Fitting a minibinder to a DUF7344 protein

How can a small protein cover a surface where oily side chains lie among charged ones? The target, a DUF7344 domain-containing protein from Natronorubrum, presents helices that mix leucine, valine and isoleucine with arginine. A binder has to displace water from the hydrocarbon while leaving each charge either solvated or paired.

The target sequence: MPDTGMISHDEDELLETAVVVLSHPWRRFFARYATRYRSGTFLVDEFATALTDRVVGPLDLTDVQTKLRHVHLPKLADAGLLEYDLVAERISPNYELLDGALDSLRLTVEEIQHERADSEWMGID

The starting binder, 66 residues long: SPPTSRDEIDFIFELLDIVDEMRENGITEETKRKLKTAIDNFVSKHGESAKEFANAAASKALALLQ

In silico complex, binder last:
Amino acid sequence: MPDTGMISHDEDELLETAVVVLSHPWRRFFARYATRYRSGTFLVDEFATALTDRVVGPLDLTDVQTKLRHVHLPKLADAGLLEYDLVAERISPNYELLDGALDSLRLTVEEIQHERADSEWMGID
Amino acid sequence: SPPTSRDEIDFIFELLDIVDEMRENGITEETKRKLKTAIDNFVSKHGESAKEFANAAASKALALLQ
């Protein structure tokens, strides 16, 4: 049987991974971009152009490319959410981990929903 | 129709983008309108049963302004 610590650690690790995604709008956009069409790998420059057009603005493409390569892609790779091929300049998302991290976020909202209902039900100020 | 997990995640991220705008520009009539519109659209698309999720997600996102 695969392991036990895996369930508990995986949930904590998934939430930590979700925090990496949540903490910056460019990394949130990565999550949406990668999971929307699930097209496999994509070029860094394709992603940078989409990010610039949708989130930042077309005038800053060079700055976006720099920060992606030096800050955001490394953070996402360190969290295991993608692999980056430096030679091909291609991004390969880890869809299984990414899906799990995003679902952990959704489940956190559901916990808040239940806590609010419980508080109101008990009538405690 | 009820929201899928994807619909819920997309909604949460839309709210967080609005909160980022509020953090940068302040809580203005425009950003309040964007927030109300996002919630109303989600509920309209997915039905009144989605309202509790929408309110919980909005509460969490707004808490990040503190």

Every structure and binding outcome here is computed, and none comes from an experiment. Each mutant is made from the incumbent, the best design so far, and compared with it. Mutations are always in the binder, which meets the target with its first and third helices.

Should we worry about changing glutamate 8 to tryptophan? Yes, binding is predicted to worsen. On the first helix, Glu8 forms a salt bridge with target Arg106, though it also lies near the like charge of target Glu110. The mutant has no reliable placement, which suggests that the bridge is worth more than relief from repulsion, or that the large ring fits poorly.

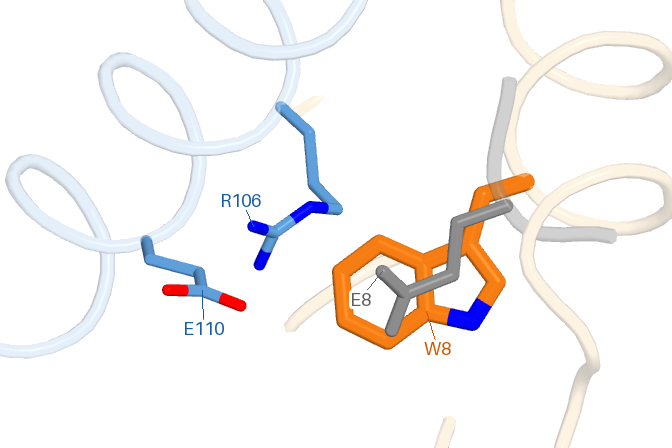
Glutamate 8 to tryptophan beside target Arg106 and Glu110, with the old side chain gray, the new one orange and target residues blue. Each close-up shows one of several predicted models, with close polar atoms joined by dashes; the text counts only contacts that most of the models share.

Is phenylalanine 13 to tryptophan, together with leucine 16 to lysine, likely to harm binding? Yes, the prediction is far worse. Both original first-helix residues touch target Leu22 and Arg28, and Phe13 also reaches target residues including Leu102 and Leu105. No dependable complex emerges. A larger ring and a charge against hydrocarbon are both plausible causes.

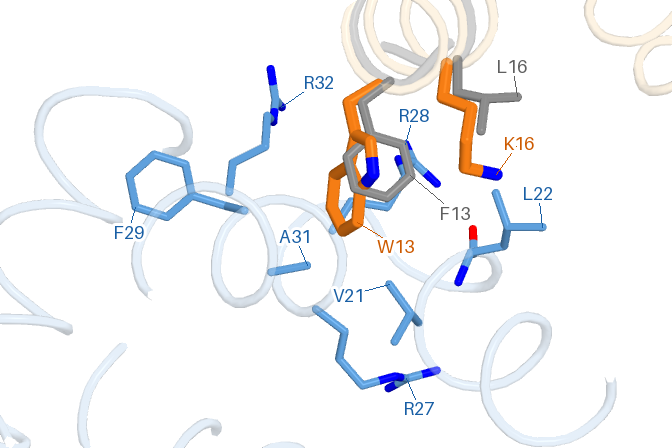
Phenylalanine 13 to tryptophan and leucine 16 to lysine, laid onto the incumbent's pose, near target Leu22, Arg28 and Arg32.

Is aspartate 20 to asparagine a neutral change? Yes, predicted binding is about the same, and the incumbent stays. The first helix loses the salt bridge from Asp20 to target Arg28, and the amide finds no steady partner. Target Arg32 meanwhile switches from binder Asp17 to Asp10. The lost bridge seems dispensable, perhaps because Asp17 still pairs with target Arg28.

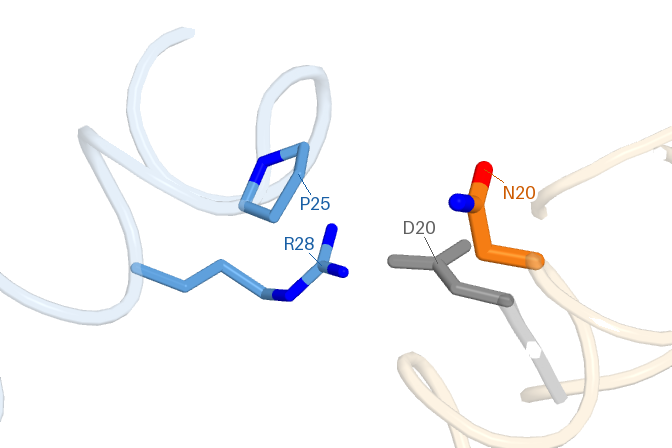
Aspartate 20 to asparagine beside target Pro25 and Arg28.

Might phenylalanine 13 to glycine, with serine 59 to tryptophan, damage binding? Yes, it is predicted to fall sharply. Glycine removes the ring that spans the target's leucines and tends to loosen helices, while tryptophan replaces a third-helix serine that hydrogen-bonds to target Arg116. The mutant's position is uncertain, and neither mutation can be singled out.

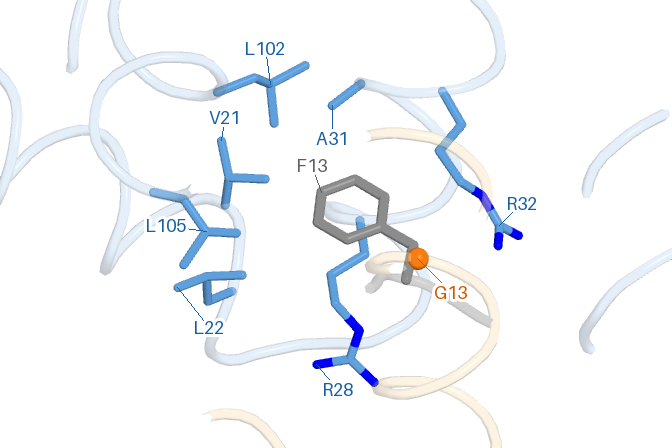
Phenylalanine 13 to glycine among target Leu22, Arg28, Arg32, Leu102 and Leu105.

Is serine 59 to isoleucine likely to be harmful? No, a large benefit is predicted, and this mutant becomes the incumbent. The hydrogen bond to target Arg116 gives way to packing against both that arginine and target Ile112. Nearby, binder Lys60 gains contact with target Thr108 and Val109, while target Arg32 trades binder Asp17 for Asp10. Covering hydrocarbon probably pays better here than a hydrogen bond for which water competes.

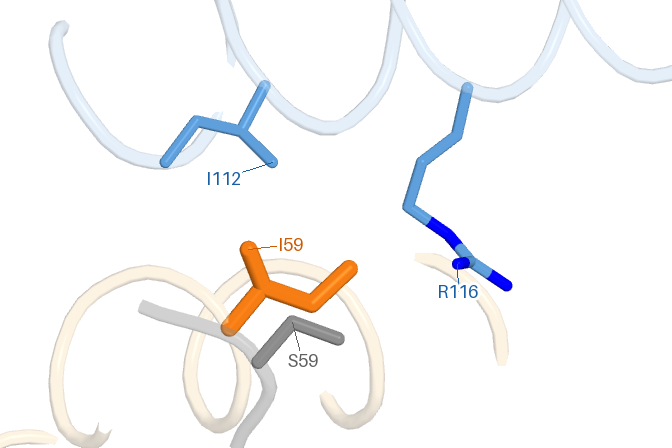
Serine 59 to isoleucine beside target Ile112 and Arg116.

Is aspartate 17 to proline neutral for binding? No, it is predicted to be very detrimental. Asp17 pairs with target Arg28, whereas proline makes no lasting contact and the binder sits differently. Proline lacks the backbone hydrogen a helix relies on, so distortion of the first helix may compound the loss of charge.

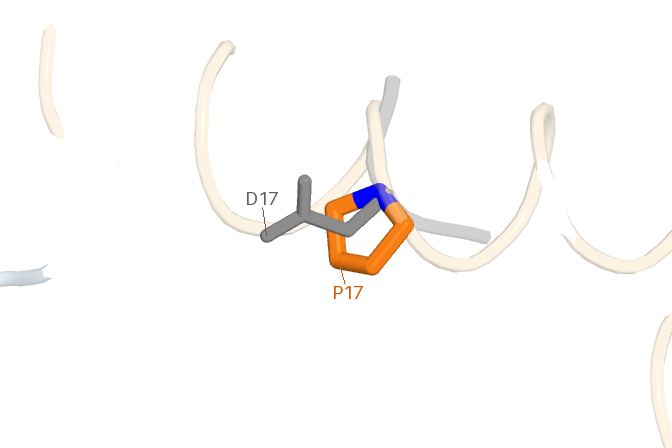
Aspartate 17 to proline, with the incumbent laid onto the mutant's pose and no target residue near enough to draw.

Is there reason to fear isoleucine 9 to histidine combined with lysine 60 to glutamate? Yes, modelled binding is far worse. Ile9, on the first helix, rests against target Leu102 and Arg106, and Lys60 lies along target Thr108, Val109 and Ile112. Both replacements offer less aliphatic surface, a possible explanation that cannot be checked without a trustworthy complex.

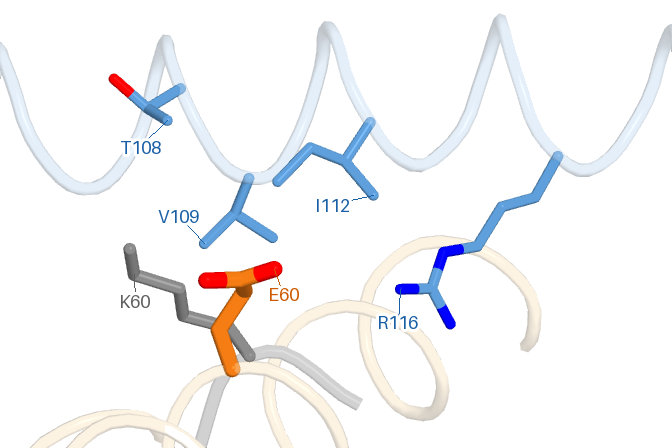
Lysine 60 to glutamate near target Thr108, Val109, Ile112 and Arg116.

Is alanine 56 to tyrosine likely to hurt? Yes, a large loss is expected. Ala56, on the third helix, meets target Ile112 and Gln113 with only a methyl group. The mutant cannot be placed with confidence, and the helices probably approach too closely here to admit a ring.

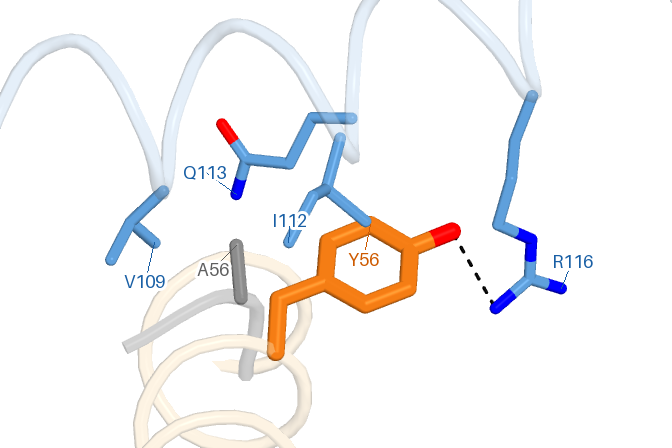
Alanine 56 to tyrosine near target Val109, Ile112, Gln113 and Arg116.

Does alanine 56 to glutamate leave binding alone? No, predicted binding is again far worse, with no convincing arrangement. Target Arg116 is nearby as a possible partner, yet the acid fails as tyrosine does. Two such different replacements point to a shared problem of size.

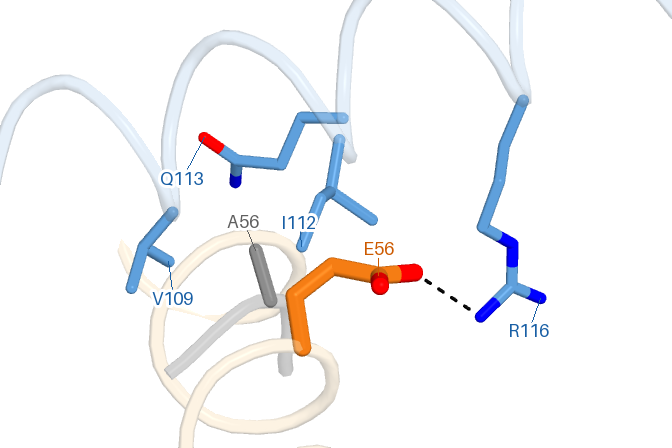
Alanine 56 to glutamate near target Val109, Ile112, Gln113 and Arg116.

Should isoleucine 9 to tryptophan concern us? Yes, binding is predicted to worsen greatly, and the mutant finds no dependable fit. Being hydrophobic is apparently not enough, as the space Ile9 occupies against target Leu102 and Arg106 may not take a broad, rigid ring.

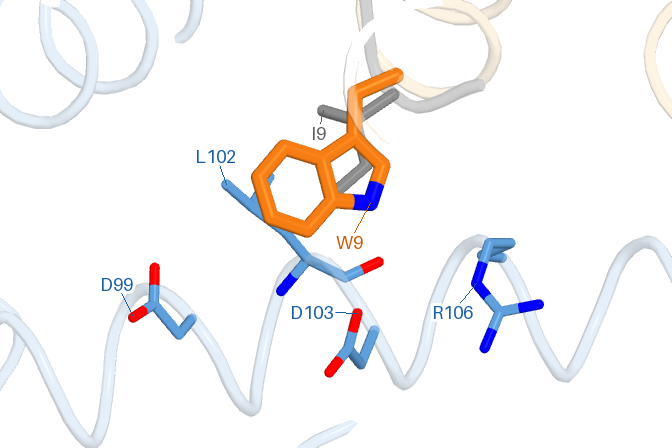
Isoleucine 9 to tryptophan near target Asp99, Leu102, Asp103 and Arg106.

Is phenylalanine 53 to isoleucine likely to be harmful? Yes, the computed loss is large. From the third helix, Phe53 presses against target Val109, whereas isoleucine only grazes that residue and target Gln113. The salt bridge from binder Glu8 to target Arg106 also disappears, so the ring's reach may help seat both helices.

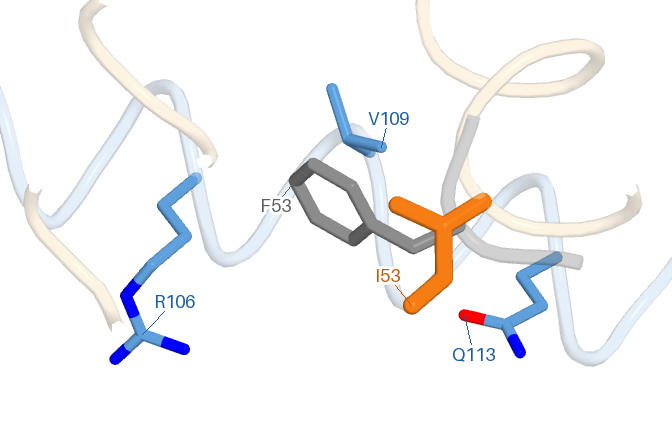
Phenylalanine 53 to isoleucine near target Arg106, Val109 and Gln113.

Is glutamate 52 to lysine a neutral change? Yes, the prediction is about level, and the mutation is not kept. Glu52, on the third helix, touches target Gln113 and sits near the like charge of target Glu120. Lysine keeps the contact, removes the repulsion and reaches target Ala117, while binder Phe13 loses touch with target Ala31. Charge seems to matter little here.

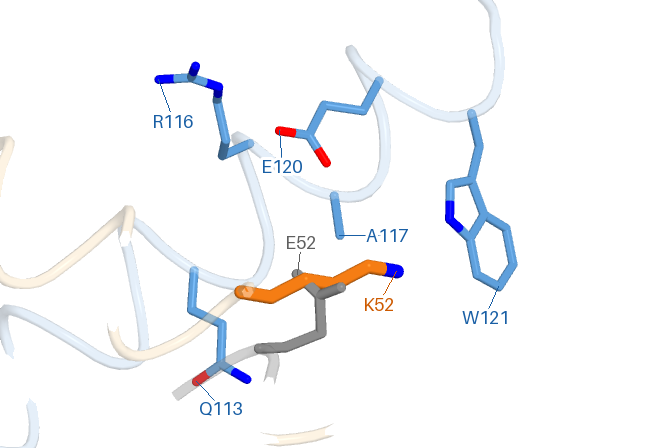
Glutamate 52 to lysine near target Gln113, Ala117 and Glu120.

Could phenylalanine 53 to leucine, with isoleucine 59 to tryptophan, spoil binding? Yes, it is expected to become far weaker, and no reliable complex forms in the prediction. Leucine may fall short of target Val109, and tryptophan may crowd target Ile112 and Arg116, where Ile59 fits. Their separate effects are unknown.

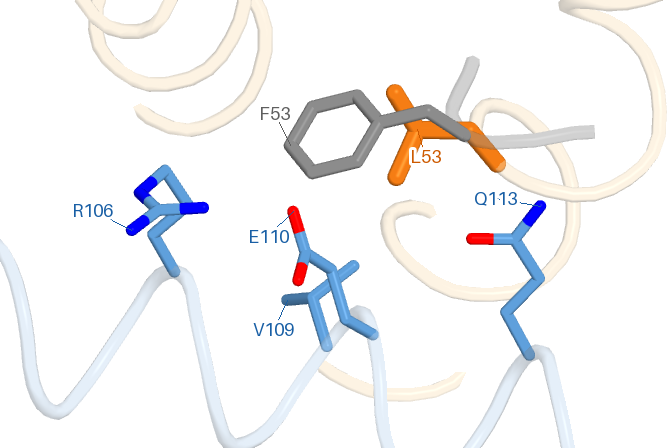
Phenylalanine 53 to leucine near target Arg106, Val109, Glu110 and Gln113.

Is isoleucine 9 to leucine, with isoleucine 12 to tyrosine, likely to do harm? Yes, a great deal is predicted. On the first helix, Ile9 covers target Leu102, and Ile12 lies by target Leu105 and Val109. The mutant's placement is unresolved. Tyrosine's bulk is the more obvious suspect, but leucine's different branching could also contribute.

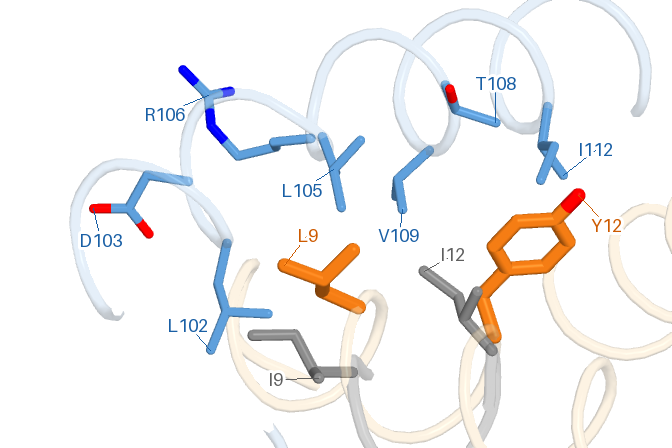
Isoleucine 9 to leucine and isoleucine 12 to tyrosine near target Leu102, Leu105, Arg106 and Val109.

Is glutamate 52 to glutamine neutral as far as binding goes? Yes, it is predicted to be, so the incumbent remains. Glutamine still touches target Gln113 and carries no charge to repel target Glu120. Acid, base and amide all fare alike, which suggests that the repulsion is unimportant.

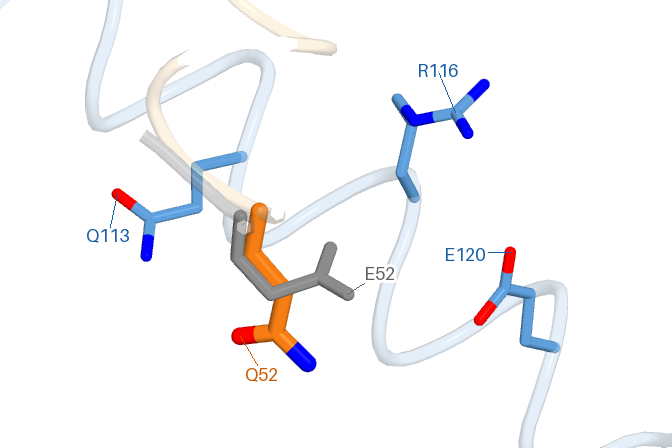
Glutamate 52 to glutamine near target Gln113, Arg116 and Glu120.

Should we worry about phenylalanine 13 to methionine? No, it is predicted to enhance binding, and the mutant takes over as incumbent. Methionine keeps contact with target Arg28, Arg32 and Leu102, gives up Val21, Ala31 and Leu105, and gains Leu22. Target Arg32 returns from binder Asp10 to Asp17. The contacts alone do not explain the gain, though a flexible chain may settle among the arginines more easily than a ring.

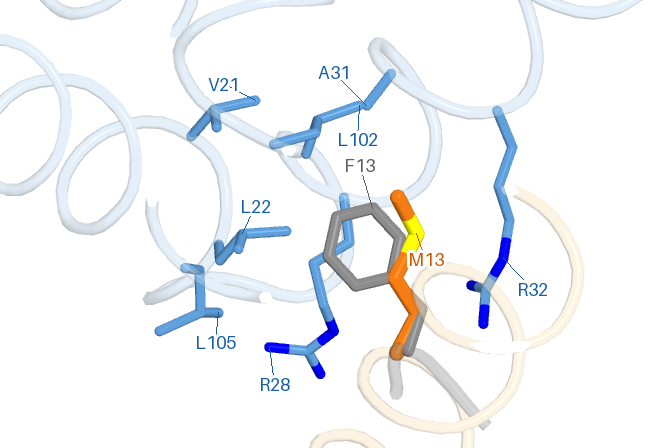
Phenylalanine 13 to methionine among target Leu22, Arg28, Arg32, Leu102 and Leu105.

Is aspartate 10 to glutamate, with asparagine 55 to glutamate, likely to be harmful? No, modelled binding improves, and both mutations are kept. In the incumbent, Asp10 on the first helix has no steady partner, and Asn55 on the third only brushes target Arg116. Now Glu10 forms a salt bridge with target Arg32, and Glu55 with target Arg116. Longer reach and an added charge probably help, but neither mutation is tested alone.

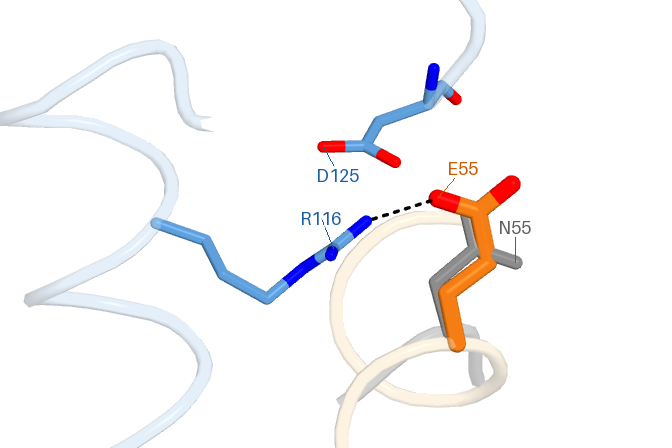
Asparagine 55 to glutamate near target Arg116 and Asp125.

This mutant is the best design overall, with a confidently modelled interface and far better predicted binding than the start. It carries aspartate 10 to glutamate, phenylalanine 13 to methionine, asparagine 55 to glutamate and serine 59 to isoleucine.

Its sequence: SPPTSRDEIEFIMELLDIVDEMRENGITEETKRKLKTAIDNFVSKHGESAKEFAEAAAIKALALLQ

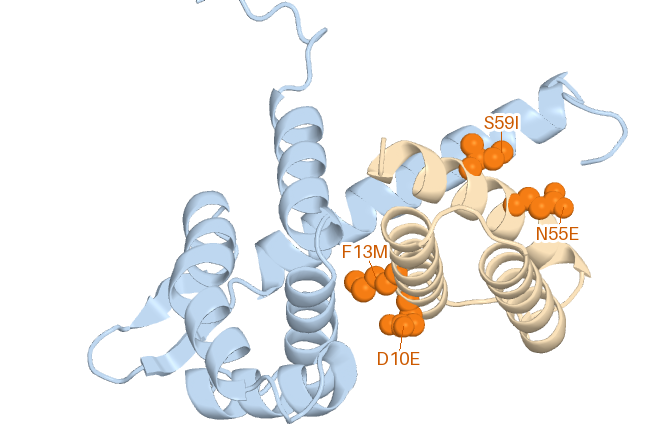
The final complex, with the target pale blue, the binder pale orange and side chains that differ from the start as orange spheres.

The predictions favor a closely fitted hydrophobic center. On the binder's first helix, Ile9, Ile12, Met13 and Leu16 cover target Leu22, Leu102, Leu105 and Val109, with flexible methionine preferred to phenylalanine at 13. The third helix does best with an aromatic ring at 53, a small alanine at 56 and isoleucine at 59 against target Ile112, with the long chain of Lys60 alongside.

Around that center, they favor acids that reach the target's arginines: binder Glu8 for Arg106, Glu10 for Arg32, Asp17 for Arg28 and Arg32, and Glu55 for Arg116. Charge at binder positions 20 and 52 appears optional. They warn against tryptophan at 8 or 9, proline at 17, isoleucine at 53 and larger residues at 56. Other replacements at 9, 12, 13, 16, 53, 59 and 60 fare badly but are tested only in pairs, so the case against each is less certain.